Shaping a nanobody against an iron-sulfur cluster assembly accessory protein

How can one binder cover oily side chains while satisfying the charged groups beside them? That is the problem posed by this site on an iron-sulfur cluster assembly accessory protein from a Nitrospirota bacterium, where helix and strands bring hydrophobic, aromatic and acidic residues close together. Every structure and binding effect described here is a computed prediction, not a measurement.

Target sequence: MLKISEVAAEKAKEILKAEGKEGWGLRIFIHGSGCCGPSYGMDIDEKAAEGDQTVETNGLKVFCDSEAFASLTDKEMDFIKTEQGEGFVINNVGGTAPSCGSGCSGCED

Starting nanobody: DVQLQESGGGLVQAGGSLRLSCAASGSIFLSNEIGWWRQAPGKEREFVARIIMMAGAELADSVKGRFTISIDSAENTLALQMNRLKPEDTAVYYCFAIRRGEYWGQGTQVTVSS

Computed backbone of the complex, before any changes:
């Protein structure tokens, strides 16, 4: 299942509070896909939809459909400083990131 | 719904710089894509730059190395730093966001004189 750092969970809870939605949860879904794997999106929801997987970690409720939940296995969400400012990122836990630097045609190897 | 309001446009000499800002009515982090498009007179709207949340930034080839896109989380704004401006950068610049739909600002005029 997806791991969520304490920093990311705290930031997500701040966002929920600022939206006036304390007690709601974070929805993570597949936004798009590419050679290096899916791109993920984030939203907030009051409750899980039918067929969702629900995870609670660090005081944050997280909702995913089954496709997103499976894709997020062995992934970790964090909140870090990047060149574009602060932001959420999803990285592989203890594993090797897909090797997109060698070219997308090579991903099938 | 998210409402977007651009600011920072104006007139600048070629070679100069401008910084555009886009204020969002909701948390900017709930926008899966947020960025800038521009439209010059008589031309179709063209992509400039975007941040794909949790993936990173993408810039059009015509502005790479000159423009920088960033989020100011404290102000809840998107910024576009435009350096080494050219007359061909003259356009109306629109902030856009993708959340549950597409949302666009009203646009801000950028004019680069030679």
């Amino acid at each position: 299942m997806l791991k969520i750092s304490e920093v990311a969970a705290e930031k997500a809870k701040e966002i929920l509070k600022a939206e006036g939605k304390e007690g709601w949860g974070l929805r993570i879904f597949i936004h798009g896909s590419g050679c290096c794997g899916p791109s993920y999106g984030m939203d907030i929801d009051e409750k899980a939809a039918e067929g969702d997987q629900t995870v609670e970690t660090n005081g944050l409720k997280v909702f995913c459909d089954s496709e997103a939940f499976a894709s997020l296995t062995d992934k970790e969400m964090d909140f870090i400083k990047t060149e574009q400012g602060e932001g959420f990122v999803i990285n592989n836990v203890g594993g090797t990131a897909p090797s997109c630097g060698s070219g997308c045609s090579g991903c099938e190897d | 719904d998210v409402q977007l309001q651009e600011s920072g446009g104006g007139l600048v000499q070629a070679g100069g710089s401008l910084r555009l800002s886009c204020a969002a009515s909701g948390s900017i982090f709930l926008s899966n894509e947020i960025g800038w498009w521009r439209q010059a007179p008589g031309k179709e709207r063209e992509f400039v730059a975007r941040i794909i949340m949790m993936a990173g930034a993408e810039l059009a080839d015509s502005v790479k190395g000159r423009f920088t896109i960033s989020i100011d989380s404290a102000e809840n704004t998107l910024a576009l730093q435009m350096n080494r401006l050219k007359p061909e950068d003259t356009a109306v610049y629109y902030c856009f966001a993708i959340r549950r739909g597409e949302y666009w600002g009203q646009g801000t005029q950028v004019t680069v004189s030679s």

Numbering runs sequentially along each chain, not by an antibody scheme. The nanobody meets the target with its binding loops, CDR1, CDR2 and CDR3, and part of its framework. Each step edits the parent sequence, meaning the best design so far, and only an improvement is carried forward.

1. Leu30 in CDR1 rests against target Ile15, Glu19, Asp43 and Ile44. Would histidine in place of Leu30 strengthen the binder's grip? No, it weakens the predicted grip. Histidine hydrogen-bonds to both acids but leaves Ile15, while binder Phe29 loses target Phe88 and binder Arg99 moves its salt bridge from Asp43 to Glu19. The new polar bonds apparently do not repay the lost packing.

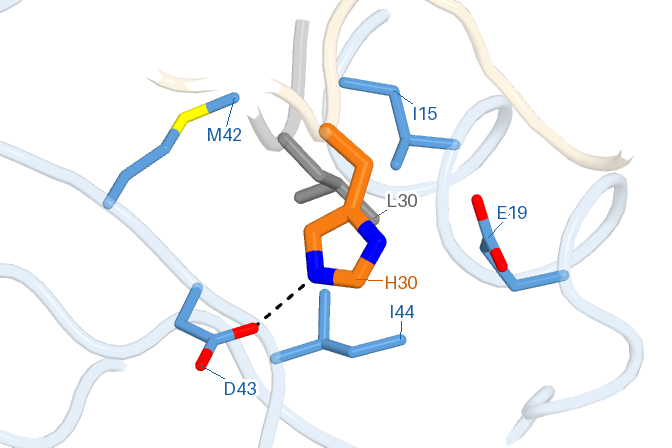
Histidine (orange) in place of binder Leu30 (gray), with target Ile15, Glu19, Asp43 and Ile44 in blue. In every panel, a dashed line is a polar contact in that particular model; the text follows the consensus of the predictions, so the two can differ.

2. Binder Ser27 touches target Ile15 and makes a backbone hydrogen bond to Glu19, binder Leu30 also meets Ile15, and binder Arg99 pairs with target Asp43. Would you expect aspartate in place of Ser27, lysine in place of Leu30 and asparagine in place of Arg99 to loosen the hold? Yes, the predicted hold loosens greatly. No reliable bound arrangement emerges, so contacts cannot tell us which edit is responsible.

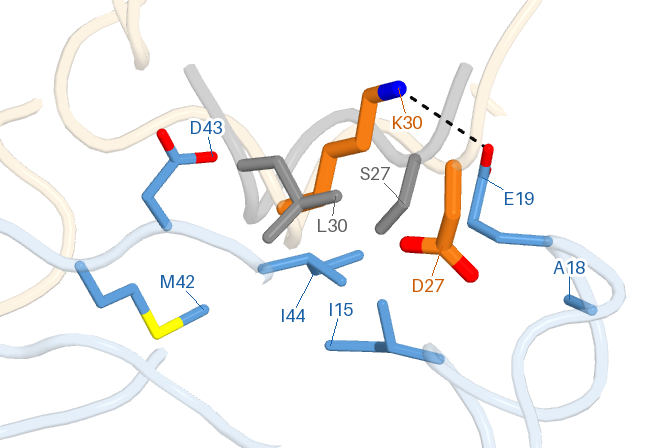
Lysine in place of Leu30 and aspartate in place of Ser27, with target Ile15, Glu19 and Asp43.

3. Ser31 in CDR1 has no lasting contact with the target. How does leucine in place of Ser31 alter recognition? Predicted recognition improves, and leucine joins the parent sequence. It finds no consistent partner either, so the contacts leave this gain unexplained.

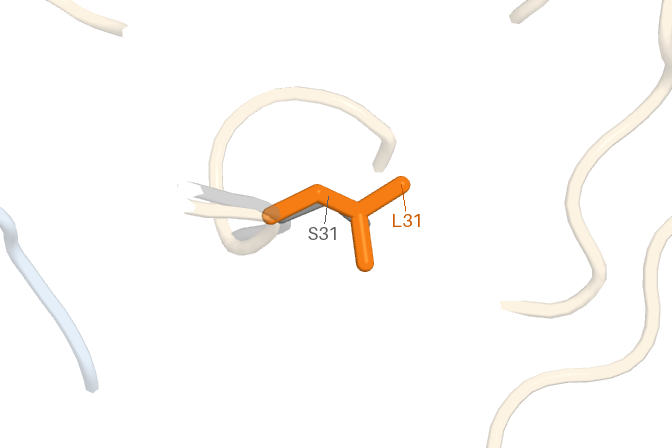
Leucine in place of Ser31, with no target residue near enough to draw.

4. Arg99 in CDR3 forms a salt bridge with target Asp43. Would methionine in place of Arg99 hurt the grip? Yes, it is predicted to weaken binding. Methionine is long but uncharged and settles against nothing on the target, which suggests that the ion pair is worth keeping.

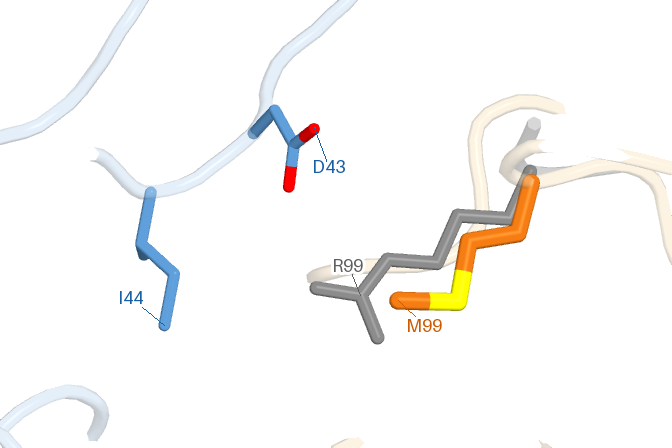
Methionine in place of Arg99, with target Asp43 and Ile44.

5. Binder Asn32 touches target Phe29 and His31 and bonds to the Met42 backbone, while binder Glu33 bonds to His31. Met54 in CDR2 lies against target Tyr40, Gly41, Met42, Phe88 and Ile90. Can you say whether glutamine in place of Asn32, serine in place of Glu33 and phenylalanine in place of Met54 raise binding? They do in the prediction, and all three are kept. Gln32 retains the backbone bond, Ser33 has no regular partner, and Phe54 adds target Met77 and Val89 to methionine's contacts. Binder Met53 now meets target Gly41 and Met42, and binder Ser73 bonds to target Lys11. The ring plausibly fills the hydrophobic patch more fully, though this step cannot separate the edits.

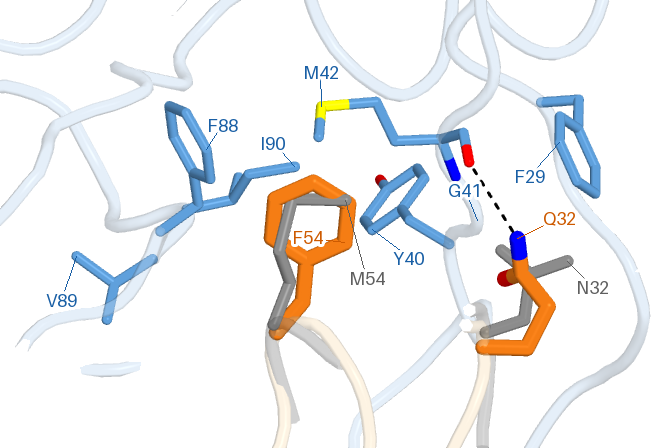
Phenylalanine in place of Met54 and glutamine in place of Asn32, with target Tyr40, Met42, Phe88, Val89 and Ile90.

6. Binder Ser27 bonds to target Glu19, binder Leu30 covers target Ile15, Glu19, Asp43 and Ile44, and binder Gln32 bonds to the target's Met42 backbone. If we put glutamine in place of Ser27, tryptophan in place of Leu30 and valine in place of Gln32, do we lose affinity? Yes, predicted affinity falls sharply. Gln27 and Trp30 both bond to Glu19, and Trp30 reaches target Leu26 and Met42. But Val32 trades the backbone bond for contact with target Phe29 and His31, binder Met53 loses its packing, and binder Phe29 leaves target Lys11. The bulky tryptophan may displace its neighbours, although any of the edits could contribute.

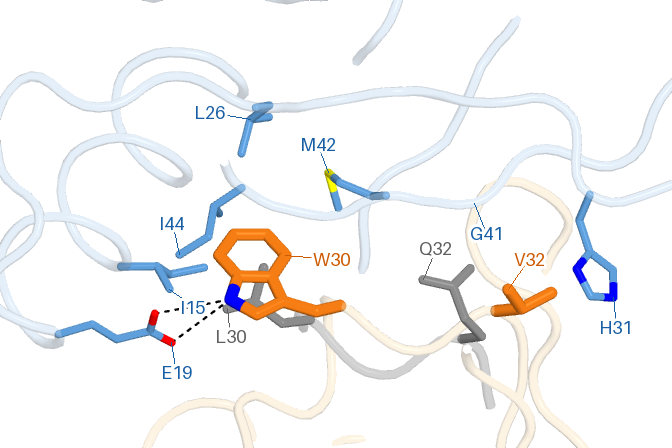
Tryptophan in place of Leu30 and valine in place of Gln32, with target Ile15, Glu19, Leu26, His31 and Met42.

7. Binder Phe29 nestles among target Lys11, Ile15, Phe79, Glu86 and Phe88. Binder Gly26 only grazes target Glu19, and binder Glu58 has no stable contact. Would methionine in place of Gly26, glutamine in place of Phe29 and asparagine in place of Glu58 strengthen the grip? No, the modelled grip weakens. Gln29 bonds to the Glu86 backbone but gives up Lys11 and Phe79, while the other edits add no contacts. Binder Gln32 shifts its bond to the target's Tyr40 backbone, and binder Ser73 releases Lys11. Losing the ring is the likeliest cost.

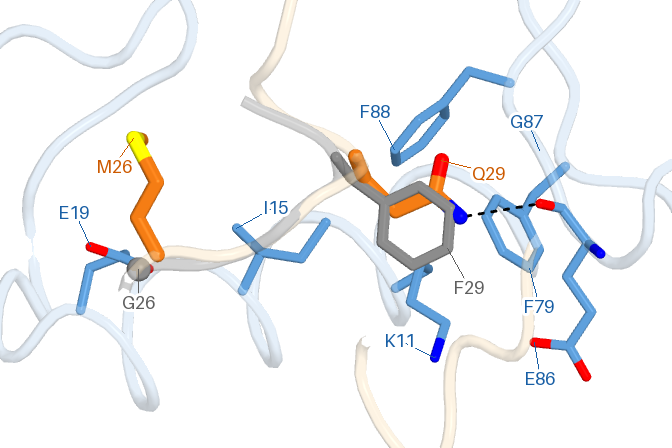
Glutamine in place of binder Phe29 and methionine in place of Gly26, with target Lys11, Ile15, Phe79, Glu86 and Phe88.

8. Binder Gln32 bonds to the backbone of target Met42, and binder Met53 leans on target Gly41 and Met42. Would you expect tyrosine in place of Gln32 and isoleucine in place of Met53 to loosen the hold? No, the computed hold tightens, and both edits enter the parent sequence. Tyr32 lies along target His31, Ser39 and Tyr40 and hydrogen-bonds to Ser39, while Ile53 keeps Met42. A ring tipped with a hydroxyl seems suited to this partly polar surface, though isoleucine may share the credit.

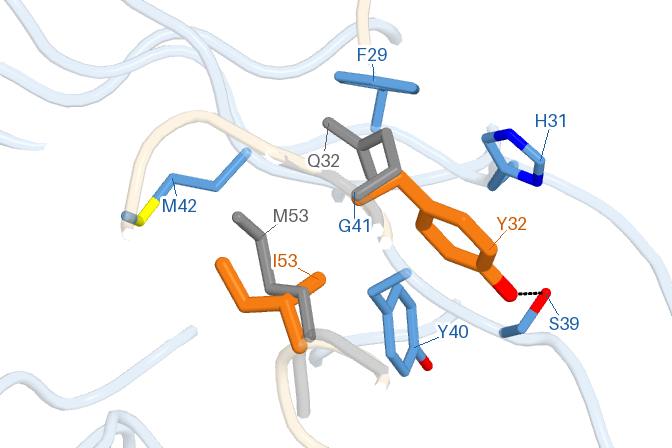
Tyrosine in place of Gln32 and isoleucine in place of Met53, with target His31, Ser39, Tyr40 and Met42.

9. Binder Tyr32 bonds to target Ser39, binder Ile53 touches target Met42, and binder Phe54 occupies the hydrophobic patch. How do phenylalanine in place of Tyr32, valine in place of Ile53 and tryptophan in place of Phe54 alter recognition? Predicted recognition becomes much worse. Phe32 loses the Ser39 bond and target Tyr40, Val53 merely brushes target Phe88, and Trp54 stays on the patch but misses target Gly41. Each edit looks conservative, yet small losses of fit may accumulate.

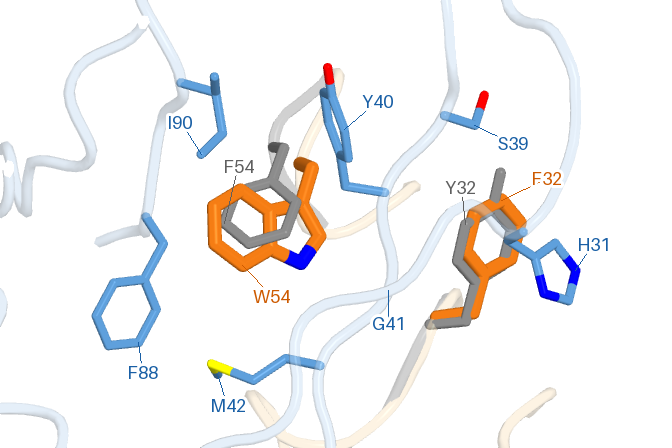
Tryptophan in place of Phe54 and phenylalanine in place of Tyr32, with target His31, Ser39, Tyr40, Gly41 and Phe88.

10. Binder Arg99 still pairs with target Asp43. Would lysine in place of Arg99 hurt the grip? Yes, binding is expected to weaken. Lysine preserves the salt bridge, but binder Ile53 slips off target Met42. Since methionine also falls short here, arginine's broad, flat guanidinium group may matter along with its charge.

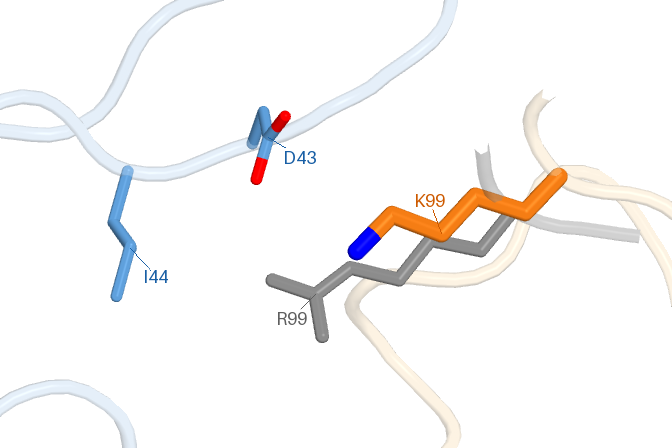
Lysine in place of Arg99, with target Asp43 and Ile44.

11. The neighbouring Arg100 in CDR3 also forms a salt bridge with target Asp43. Can you say whether aspartate in place of Arg100 raises binding? It doesn't; it lowers predicted binding steeply. Asp100 makes no lasting contact, and binder Leu30 takes over from Ile53 against target Met42. Reversing the charge probably turns attraction into repulsion.

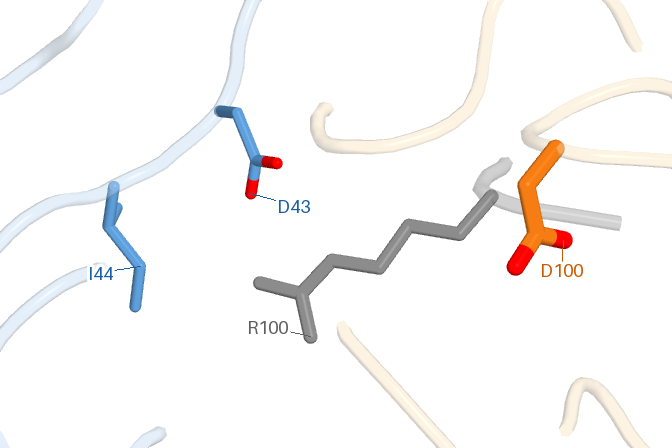
Aspartate in place of Arg100, with target Asp43 and Ile44.

12. If we put tyrosine in place of Arg100, the same partner of target Asp43, do we lose affinity? Yes, computed affinity drops a long way. Tyrosine hydrogen-bonds to Asp43, and target Met42 again passes from binder Ile53 to Leu30. A neutral hydrogen bond appears to be a poor substitute for this salt bridge.

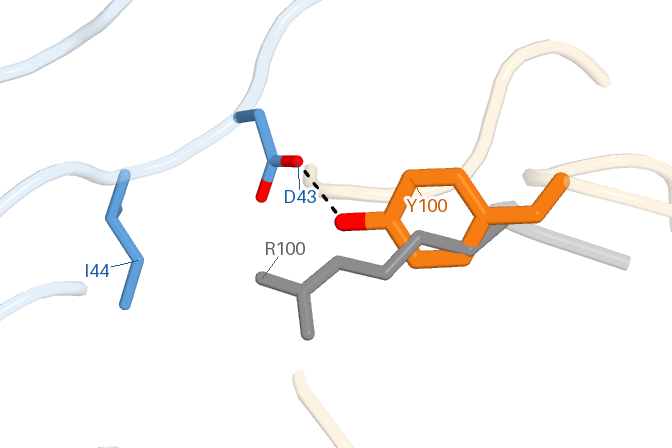
Tyrosine in place of Arg100, with target Asp43 and Ile44.

13. Ala57 in CDR2 sits against target Gln84, while binder Arg100 holds target Asp43. Would histidine in place of Ala57 and phenylalanine in place of Arg100 strengthen the grip? No, the predicted grip weakens. His57 has no settled contact, and Phe100 hardly reaches Asp43. Binder Ser70 leaves Gln84, and binder Phe29 leaves target Lys11 and Glu86. Framework Ile71 and Ser73 gain backbone bonds with Glu86, but binder Asp72 comes close to that like charge. The missing salt bridge probably contributes to the loss.

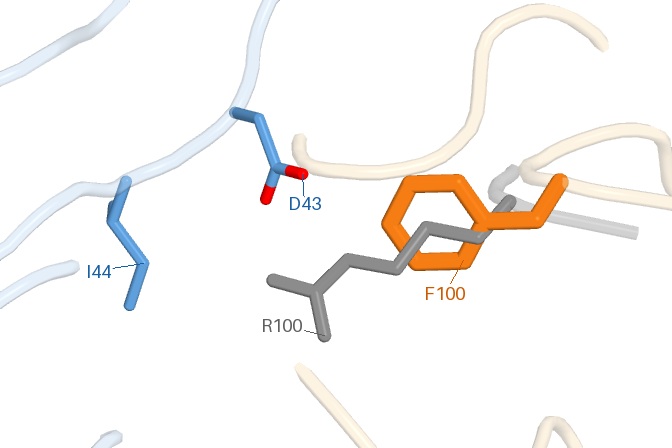
Phenylalanine in place of Arg100, with target Asp43 and Ile44.

14. Binder Tyr32 covers target His31, Ser39 and Tyr40, and binder Phe54 fills the adjoining patch. Would you expect asparagine in place of Tyr32 and methionine in place of Phe54, both starting residues, to loosen the hold? Yes, the modelled hold loosens greatly. Asn32 only skims His31, and Met54 lacks the ring's contacts with target Gly41, Met77, Phe88 and Val89. This supports the value of the two rings without telling us the share of each.

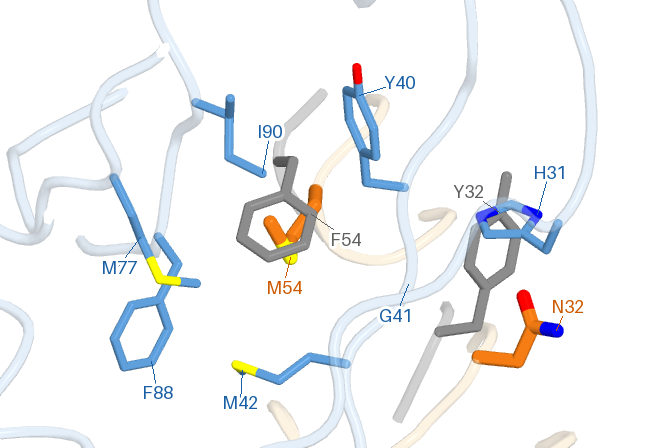
Methionine in place of Phe54 and asparagine in place of Tyr32, with target His31, Tyr40, Met77, Phe88 and Ile90.

15. In the parent sequence, Tyr32 bonds to target Ser39 and Arg100 to target Asp43. How do glutamine in place of Tyr32 and tyrosine in place of Arg100 alter recognition? Predicted recognition worsens. Gln32 hydrogen-bonds to target His31 and Tyr100 to Asp43, while binder Phe29 loses target Lys11 and Glu86. The absent salt bridge is again a likely cost. The loss is milder than with Tyr100 alone, which the contacts do not clearly explain.

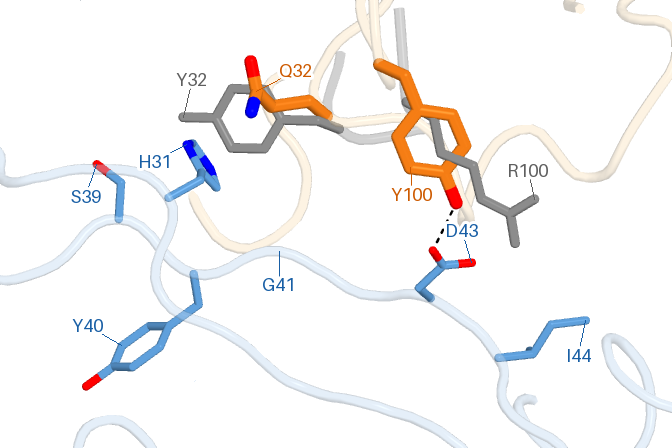
Glutamine in place of Tyr32 and tyrosine in place of Arg100, with target His31, Ser39, Tyr40 and Asp43.

16. Binder Ser27 bonds to target Glu19, binder Leu30 lies by target Ile15 and Ile44, and binder Phe54 spans the patch around target Phe88. Would alanine in place of Ser27, isoleucine in place of Leu30 and tryptophan in place of Phe54 hurt the grip? Yes, predicted binding is far weaker. The binder cannot be placed with confidence, so no contact accounts for this. Tryptophan also accompanies the large loss in step 9, but neither step isolates it.

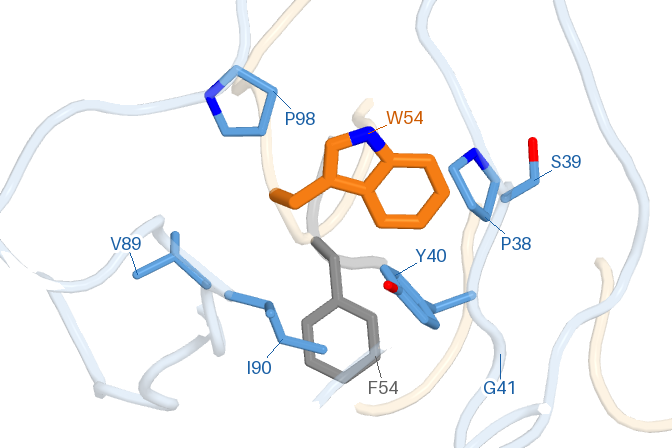
Tryptophan in place of Phe54, with target Ser39, Tyr40, Gly41, Val89 and Ile90.

17. Binder Tyr32 rests on target His31, Ser39 and Tyr40. Can you say whether lysine in place of Tyr32 raises binding? It doesn't; computed binding falls. Lysine touches target Phe29 and His31 but abandons Ser39 and Tyr40, and binder Ser73 loses its bond to target Lys11. This lone edit shows that tyrosine matters to the prediction, probably through its ring and hydroxyl together.

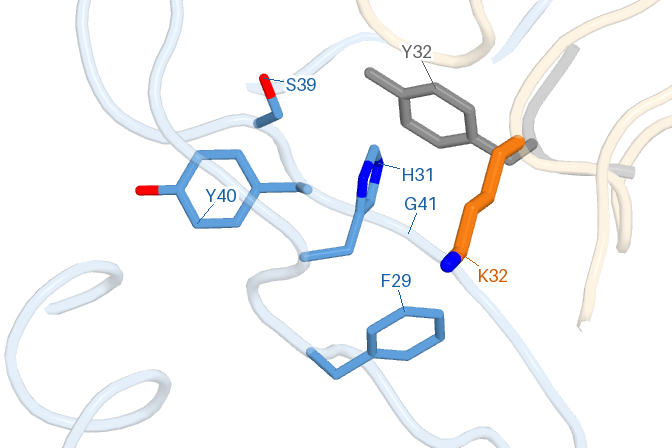
Lysine in place of Tyr32, with target Phe29, His31, Ser39 and Tyr40.

18. Binder Phe29 contacts target Lys11, Ile15, Phe79, Glu86 and Phe88, and binder Tyr32 bonds to target Ser39. If we put methionine in place of Phe29 and glutamine in place of Tyr32, do we lose affinity? Yes, predicted affinity falls. Met29 misses Lys11 and Phe88, while Gln32 touches target His31 and bonds to the Tyr40 backbone. Flexible chains seem to cover these surfaces less well than rings do.

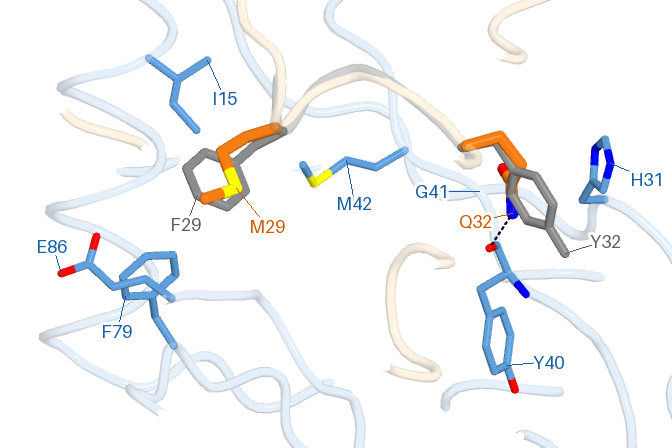
Methionine in place of binder Phe29 and glutamine in place of Tyr32, with target Ile15, His31, Tyr40, Phe79 and Glu86.

19. Binder Ile53 touches target Met42, and binder Arg100 pairs with target Asp43. Would serine in place of Ile53 and methionine in place of Arg100 strengthen the grip? No, the predicted grip weakens severely. The binder shifts on the target, with Ser53 scarcely reaching target Phe88 and Met100 lying against target Arg27, Phe29 and Asp43. That packing apparently cannot replace the salt bridge and the Met42 contact.

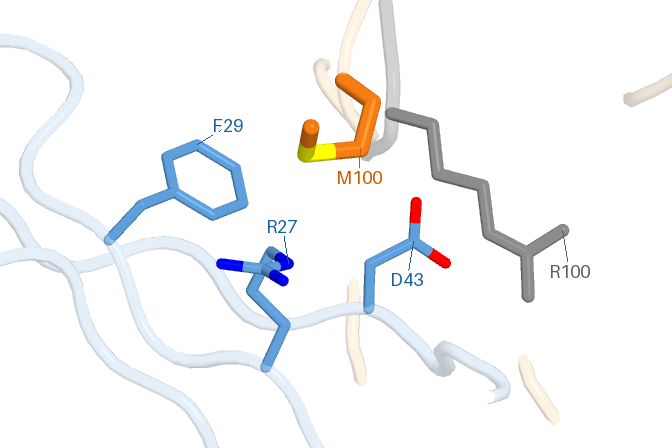
Methionine in place of Arg100, with the old binder overlaid on the new pose, beside target Arg27, Phe29 and Asp43.

The best design is the one from step 8, predicted to bind far better than the starting nanobody. It carries leucine in place of Ser31, tyrosine in place of Asn32, serine in place of Glu33, isoleucine in place of Met53 and phenylalanine in place of Met54, and its interface is modelled with confidence.

Final nanobody: DVQLQESGGGLVQAGGSLRLSCAASGSIFLLYSIGWWRQAPGKEREFVARIIIFAGAELADSVKGRFTISIDSAENTLALQMNRLKPEDTAVYYCFAIRRGEYWGQGTQVTVSS

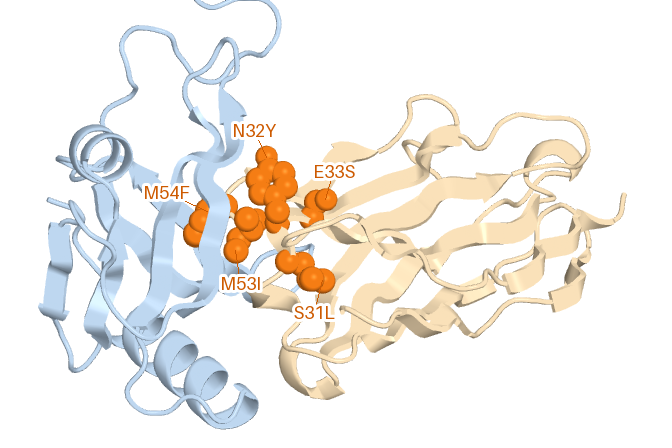
The whole final complex, with the target pale blue, the binder pale orange and side chains that differ from the start as orange spheres.

What does this target want from a binder? The predictions favor aromatic rings of a fitting size: binder Phe29 against target Ile15, Phe79 and Phe88, binder Phe54 on the patch around target Tyr40, Met77 and Ile90, and binder Tyr32 offering its hydroxyl to target Ser39. They favor leucine at binder position 30, and arginine at both 99 and 100 to pair with target Asp43. Binder Ile53 adds contact with target Met42, the framework meets target Lys11, Gln84 and Glu86, and binder Leu31 helps for reasons the contacts do not reveal.

The predictions argue against removing or reversing either CDR3 arginine's charge, and even against lysine at position 99. They also disfavor trading close packing for extra hydrogen bonds, or the rings for flexible chains. Tryptophan at binder position 30 or 54 deserves caution, though it appears only alongside other edits.